Antibody edits against a Paraburkholderia STAS domain protein

The binder covers a mostly helical surface of a STAS domain-containing protein from Paraburkholderia. Leucines, isoleucines and exposed backbone lie between basic side chains on one helix and acidic ones on another. Every structure and every effect on binding described here is predicted by computation, not measured.

Target sequence: MAHRDVLSTTLEHRGDALVVTLAGRLDSSVAEKFHQMLRDAIVPTVRRLVIDFNGLDYINSAGLRIVLMVGKQIHGAEGRVIFVGLHGIVEEVFGTCGFLIIFDTAPSLEAALGAP

Starting antibody Fv: VH: DVQLQESGPSLVKPSQTLSLTCSVTGDSVADNYWSWIRKFPGNRLEYMGFVDLDDDKYYNPSLKSRISITRDTSKNQYYLDLNSVTTEDTATYYCANAGSIYWGQGTLVTVSA VL: DIVLTQSPATLSVTPGNSVSLSCRASQSVGKKFHWYQQKSHESPRLLIKYANKLESGIPSRFSGSGSGTDFTLSINSVETEDFGMYFCQQETNGTVTFGGGTKLEIK

The two are predicted to dock like this:
């Protein structure tokens, strides 16, 4: 039986937006690697961070901390952070933690990229 | 099951600091986001603020010069300090997670000479 | 500042009848909008999250609708345990505010 990665991350720069597409599980085993990938991708010209959670089925406190830290970094540079595709337990956790008090959501990736 | 319990004085004099403790069981204070909410006489609710995983604070602008929310992860507690209280701060104070799903039972604090 | 205005302030109903409670926001809150119930001597209880999602353990006679500025909580066939206060809440732009409440009481 083939071993599968816990988290799959795809990064795409679209103008001043960084689009992060997640699939699988964002937990302690992948948190540092994920954070390093985002640190490398978030260059000063990134003004919009869009994270697509459609493929993500699990997140724990370690994963939440990474999302919070990079989101604050973008906000500190007066950028925007937008989440799309929250569902299931990930949506429940974000709601419980008050994450959506701090950060915006959009109904689709297209909407997140086209918002004023 | 997450449970929250407020404790502190029921009577505070004007100009003093109102200090309350929330004791959390069934979850770690270090691993979640924690808030204070109050209900005035007449049933008006006010969200006072919360603290995040990194101990950053998000305060209601109407309170930001007077409020402090802090935590002690070793005691699994977090705290409210409200400075320079007046009789208008008389309310039932609730601790709750930041998303307002788990609430304590509430504690009435009266501010009176 | 986002102000939430709830109406009516008091709603009298005979058990078995259906009611709707209104909450209007002074500016758009999208779907970052929630409904709470508070019975006498109890803490508030979340009923509906994100405008229309029923919280686990809440009876299906409760439902929510709306987006943007106009929101409705509906209770189909009110039961005696439903009497109490109902509050709306929004969490947009880093702020959390509550409406003034609607008291649901027996007619």
């Amino acid at each position: 039986m083939a071993h599968r990665d816990v988290l799959s991350t795809t990064l795409e720069h679209r103008g001043d937006a960084l689009v992060v597409t997640l699939a699988g599980r964002l937990d302690s085993s992948v948190a540092e690697k994920f954070h390093q990938m985002l640190r490398d991708a978030i260059v000063p010209t990134v003004r919009r961070l869009v994270i697509d959670f459609n493929g993500l089925d699990y997140i724990n406190s370690a994963g939440l901390r990474i999302v919070l830290m990079v989101g604050k970094q973008i906000h500190g540079a007066e950028g925007r952070v937008i989440f799309v595709g929250l569902h299931g337990i990930v949506e429940e956790v974000f709601g419980t933690c008050g994450f959506l008090i701090i950060f915006d959501t959009a109904p689709s990736l297209e909407a997140a990229l086209g918002a004023p | 099951d997450v449970q929250l319990q407020e404790s502190g004085p029921s009577l505070v004099k004007p100009s003093q600091t109102l200090s309350l403790t929330c004791s959390v069981t069934g979850d770690s204070v270090a691993d979640n986001y924690w808030s204070w909410i109050r209900k005035f006489p007449g049933n008006r609710l006010e969200y006072m603020g919360f603290v995040d995983l990194d101990d950053d604070k998000y305060y209601n602008p109407s309170l930001k010069s007077r409020i402090s929310i802090t935590r002690d992860t070793s005691k699994n507690q977090y705290y409210l300090d409200l400075n320079s209280v007046t009789t208008e701060d008389t309310a039932t104070y609730y601790c709750a997670n930041a998303g307002s799903i788990y609430w304590g039972q509430g504690t009435l604090v009266t501010v009176s000479a | 500042d986002i102000v939430l205005t709830q109406s009516p302030a008091t709603l009298s109903v005979t058990p078995g009848n259906s009611v709707s409670l209104s909450c209007r926001a002074s500016q758009s809150v999208g779907k970052k909008f929630h409904w709470y119930q508070q019975k006498s001597h109890e803490s508030p209880r979340l009923l509906i999250k994100y405008a229309n999602k029923l919280e686990s353990g809440i009876p299906s006679r409760f439902s929510g609708s709306g987006s943007g500025t106009d929101f409705t909580l509906s209770i189909n066939s009110v039961e005696t345990e439903d009497f109490g206060m109902y509050f709306c809440q929004q969490e947009t732009n880093g702020t959390v505010t509550f409406g003034g409440g609607t008291k649901l009481e027996i007619k």

Numbering is sequential along each chain. Binder residues are marked heavy or light, and all others belong to the target. Each trial edits the reference, meaning the best design so far, and is compared with it.

The first trial, heavy L53Q in CDR-H2, gives much lower predicted affinity. The leucine rests against target Arg65, whereas glutamine lies against Leu68. Heavy Tyr33 and heavy Asp52 both lose Leu68, and the tyrosine trades Phe99 for Gly98, so the polar replacement seems to unsettle its neighbours.

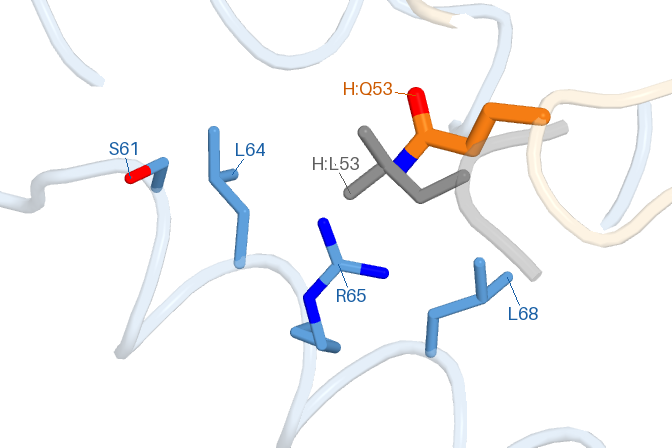
Heavy L53Q, with the old side chain gray, the new one orange, and target Ser61, Leu64, Arg65 and Leu68 blue. Dashes in these pictures mark polar contacts in a single prediction; some don't hold up in repeat predictions, and the text doesn't count them.

With heavy D52W, predicted affinity is lower. Tryptophan keeps the aspartate's contact with target Leu68 and adds Cys97, Gly98, Phe99 and Ile102, but gives up the salt bridge to Lys72. The binder shifts, and heavy Asp54 loses Lys72 too. The added packing apparently cannot repay these changes.

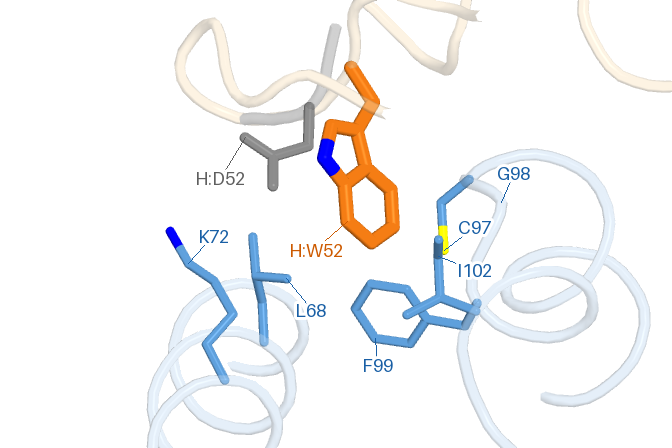
Heavy D52W among target Leu68, Lys72, Phe99 and Ile102.

Heavy I101Y, in CDR-H3, raises predicted affinity and becomes the reference. Isoleucine meets only target Thr96, while tyrosine also covers Gly95, where the absence of a side chain may let a flat ring settle on the helix. The gain comes although light Lys32 loses its salt bridge to Asp104.

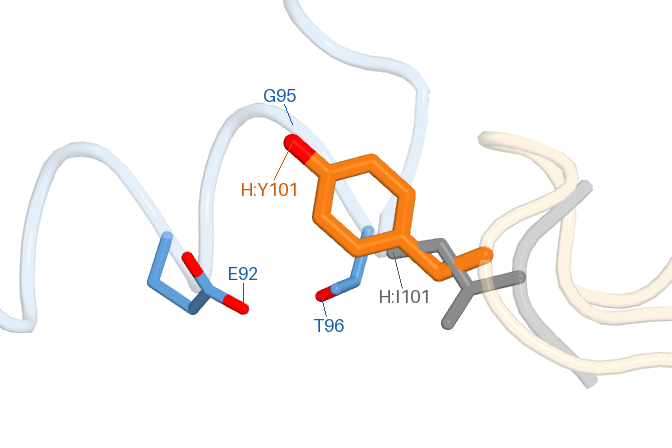
Heavy I101Y beside target Glu92, Gly95 and Thr96.

Light K32L, in CDR-L1, leaves predicted affinity about the same and is not kept. Lysine touches target Leu100 and hydrogen-bonds to the backbone of Leu100 and Phe103, while leucine merely grazes Leu100 and Thr105. Those bonds may be worth little more than bonds to water.

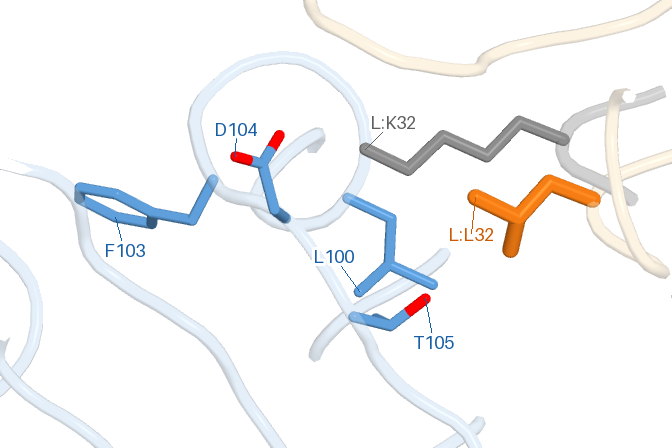
Light K32L near target Leu100, Phe103, Asp104 and Thr105.

Pairing heavy Y101L with light K32D makes predicted affinity much lower. The variant cannot be placed reliably on the target, so its contacts are unknown. Removing the ring from Gly95 and Thr96 could hurt, as could putting an acid near Asp104.

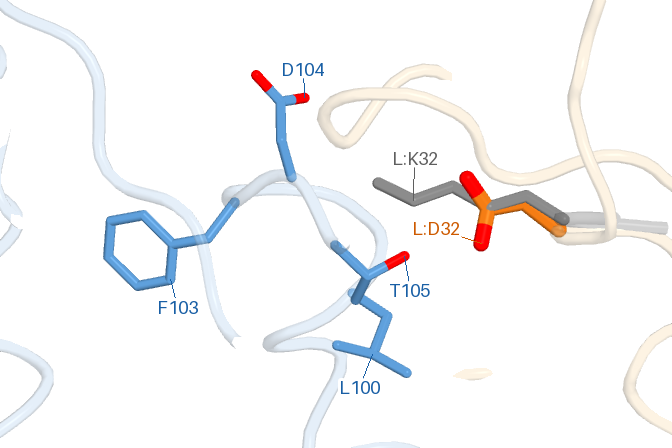
Light K32D, with the variant laid onto the earlier design's pose, near target Leu100, Phe103 and Asp104.

Heavy D54E with heavy Y101K lowers predicted affinity. Glutamate retains the aspartate's salt bridge to target Arg65 and lies along Arg65, Leu68 and Met69, but loses Lys72. The new lysine pairs with Glu92 instead of covering Gly95 and Thr96. Either exchange could be responsible.

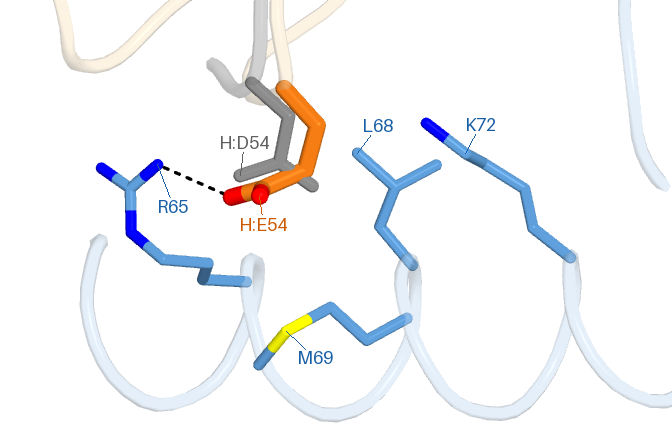
Heavy D54E with target Arg65, Leu68, Met69 and Lys72.

For heavy D54W plus heavy D56Y, predicted affinity is far lower. Between them, the aspartates pair with target Arg65 and Lys72. In a shifted pose, tryptophan meets Leu64 and tyrosine meets Leu68, Lys72 and Ile102, while heavy Asp52 also loses its salt bridge. Leaving Lys72 without acidic partners is a likely cost.

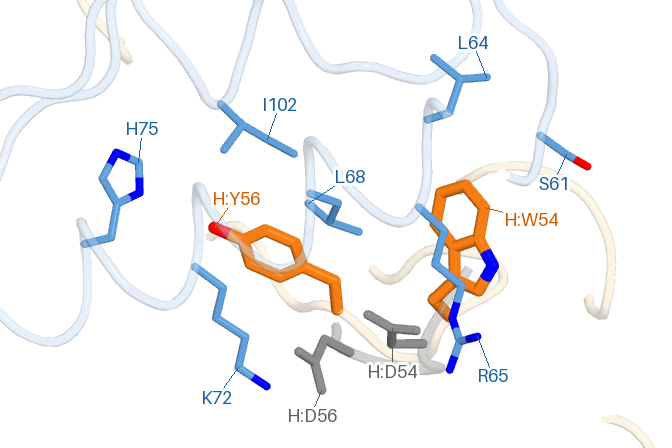
Heavy D54W and heavy D56Y with target Leu64, Arg65, Leu68, Lys72 and Ile102.

Heavy A98V, in CDR-H3, sharply lowers predicted affinity. Alanine sits just within reach of target Thr96, Cys97, Gly98 and Ile101. Valine presses on Gly98, and heavy Phe50 loses Ile101, suggesting too little room for a branched side chain.

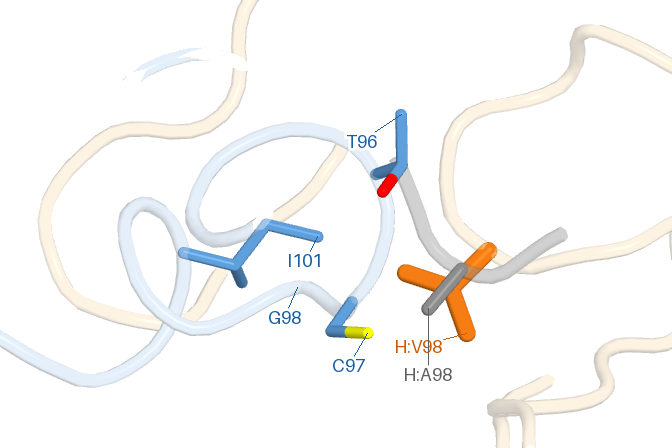
Heavy A98V among target Thr96, Cys97, Gly98 and Ile101.

After heavy Y58K, in CDR-H2, predicted affinity is lower. Tyrosine leans on target Ile102, but lysine finds no lasting partner. A flexible, charged side chain is probably poor cover for this nonpolar spot.

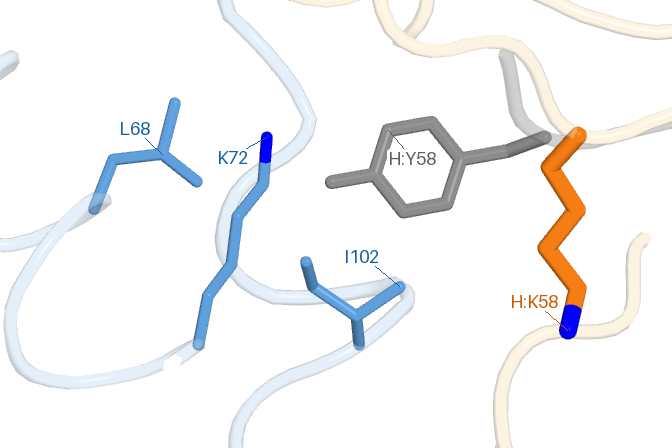
Heavy Y58K near target Leu68, Lys72 and Ile102.

Heavy D31E and heavy G99I together give much lower predicted affinity. In CDR-H1, glutamate replaces a faint contact with target Ser61 by a salt bridge to Arg65. Isoleucine touches Gly95 but loses glycine's backbone hydrogen bond to Thr96. Heavy Asn97 also loses its bond to Thr96, and heavy Tyr101 leaves Gly95. Disturbance of CDR-H3 is a plausible cause, though the edits are not tested separately.

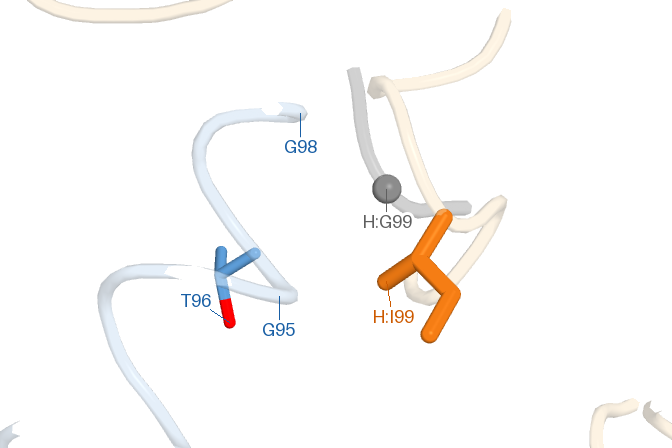
Heavy G99I beside target Gly95, Thr96 and Gly98.

In CDR-L2, light Y50D with light K53V leaves predicted affinity far lower. The tyrosine's contact with target Leu100 and the lysine's salt bridge to Glu91 both disappear, and the new aspartate sits near that same glutamate. Turning attraction into repulsion there probably outweighs any relief from light Glu55 no longer lying close to target Glu92.

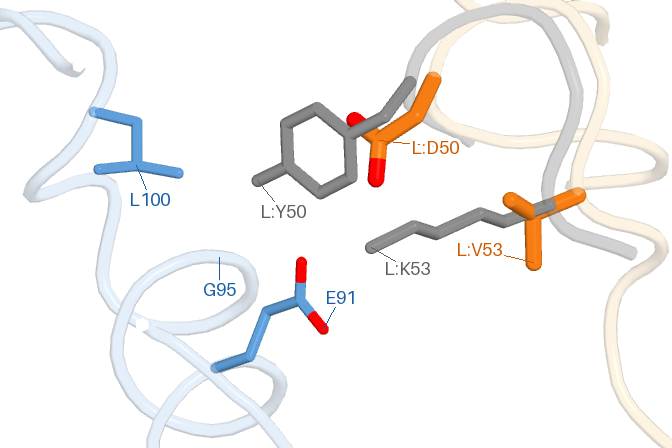
Light Y50D and light K53V with target Glu91, Gly95 and Leu100.

Combining heavy D31R with heavy A98H yields much lower predicted affinity. Arginine only brushes target Cys97, as the aspartate did Ser61. Histidine bears on Thr96, which alanine hardly reached, and heavy Asn97 loses its hydrogen bond there. This fits the crowding suggested by heavy A98V, although arginine may contribute.

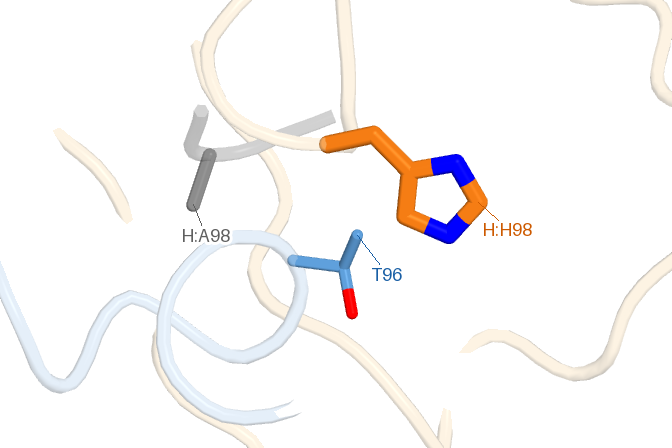
Heavy A98H at target Thr96, with the old binder laid onto the new pose.

With heavy Y33W, in CDR-H1, predicted affinity is higher, and the edit joins heavy I101Y in the reference. Tryptophan keeps the tyrosine's contacts with target Leu68, Cys97 and Phe99 and extends to Gly98 and Ile102. Heavy Phe50 gives up Ile102, while heavy Leu53 gains Leu64. The larger ring seems to cover this nonpolar patch better than tyrosine does.

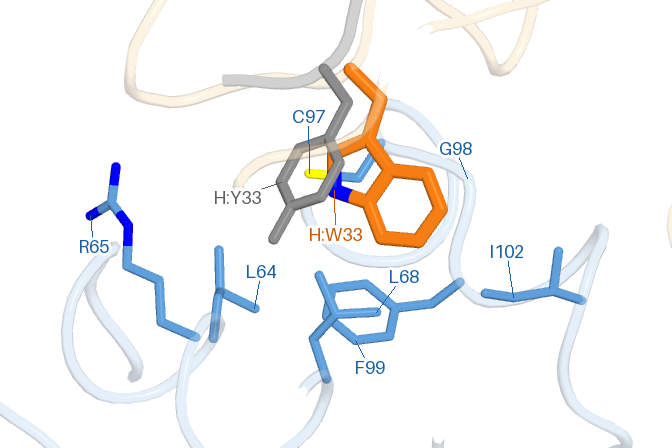
Heavy Y33W among target Leu68, Cys97, Gly98, Phe99 and Ile102.

Light G94Y, in CDR-L3, makes little difference to predicted affinity, so the reference stands. The backbone hydrogen bond to target Ile101 survives, and tyrosine adds a hydrogen bond to His75 and contact with Ile102. The contacts do not explain why no gain follows.

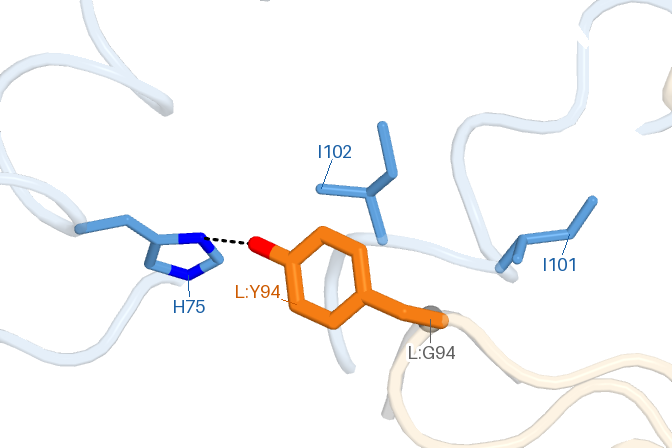
Light G94Y near target His75, Ile101 and Ile102.

Heavy N32R lowers predicted affinity. Asparagine lightly touches target Thr96 and Cys97, and arginine skims only Cys97. So small a change in contacts leaves the loss unexplained.

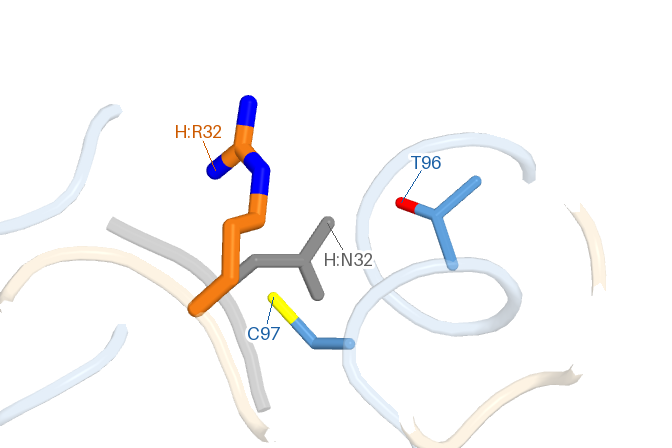
Heavy N32R beside target Thr96 and Cys97.

For heavy Y101F with light Y50S, predicted affinity is essentially unchanged, and neither edit is kept. Phenylalanine still covers target Gly95 and Thr96 and also reaches Glu92, while serine gives up the contact with Leu100. Unless opposing effects cancel, neither the hydroxyl of heavy Tyr101 nor the ring of light Tyr50 seems essential.

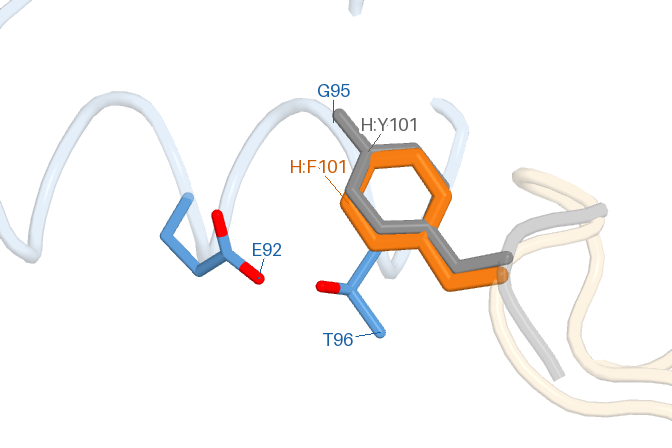
Heavy Y101F with target Glu92, Gly95 and Thr96.

Heavy W33G with heavy D54L gives higher predicted affinity, and both enter the reference. Glycine surrenders the tryptophan's broad packing and only grazes target Thr96 and Cys97. Leucine trades the aspartate's salt bridge to Lys72 for contact with Arg65, Leu68 and Met69. Meanwhile heavy Asp31 pairs with Arg65, heavy Phe50 regains Ile102 and heavy Leu53 reaches Cys97. Removing the ring may let the loops settle around the new leucine, but neither edit can be credited alone.

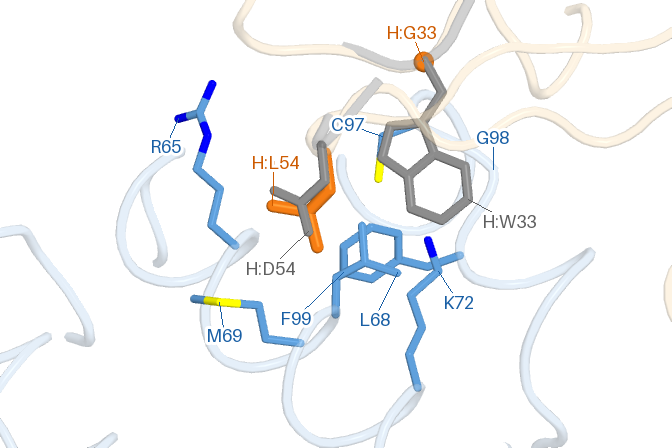
Heavy W33G and heavy D54L with target Arg65, Leu68, Met69, Lys72 and Cys97.

This reference is the best design overall, with predicted affinity far higher than at the start and a confidently modelled interface. Its net edits are heavy Y33G, heavy D54L and heavy I101Y.

Final sequence: VH: DVQLQESGPSLVKPSQTLSLTCSVTGDSVADNGWSWIRKFPGNRLEYMGFVDLLDDKYYNPSLKSRISITRDTSKNQYYLDLNSVTTEDTATYYCANAGSYYWGQGTLVTVSA VL: DIVLTQSPATLSVTPGNSVSLSCRASQSVGKKFHWYQQKSHESPRLLIKYANKLESGIPSRFSGSGSGTDFTLSINSVETEDFGMYFCQQETNGTVTFGGGTKLEIK

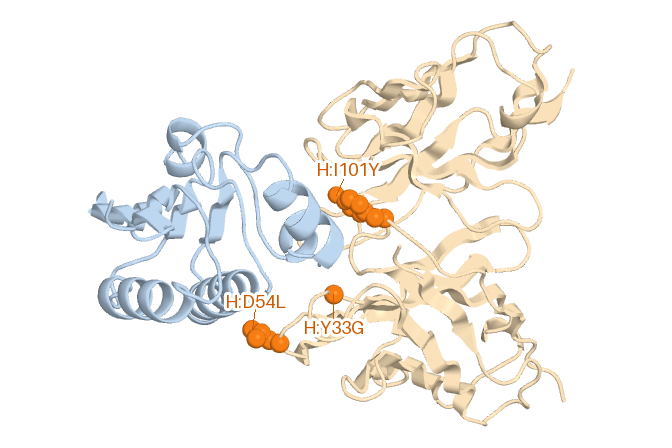
The whole final complex, with the target pale blue, the binder pale orange and side chains that differ from the start as orange spheres.

The predictions favor a close fit of CDR-H3 to the backbone of target Thr96, with hydrogen bonds from heavy Asn97, the small residues heavy Ala98 and heavy Gly99, and an aromatic ring at heavy 101 over Gly95. Along the basic helix they favor a mixture: leucines at heavy 53 and 54 for packing, with heavy Asp52 and heavy Asp56 paired to Lys72 and heavy Asp31 to Arg65. Heavy Phe50 and heavy Tyr58 supply aromatic cover for the Ile101 and Ile102 patch, and light Lys53 complements target Glu91. Heavy 33 can be tryptophan or, alongside heavy Leu54, glycine.

The predictions disfavor bulk at heavy 98 and probably heavy 99, glutamine at heavy 53, and basic replacements at heavy 32 or 58. They also argue against stripping Lys72 of its acidic partners or placing an acid near target Glu91. Added contacts alone are a poor guide to predicted affinity, especially when they displace existing ones.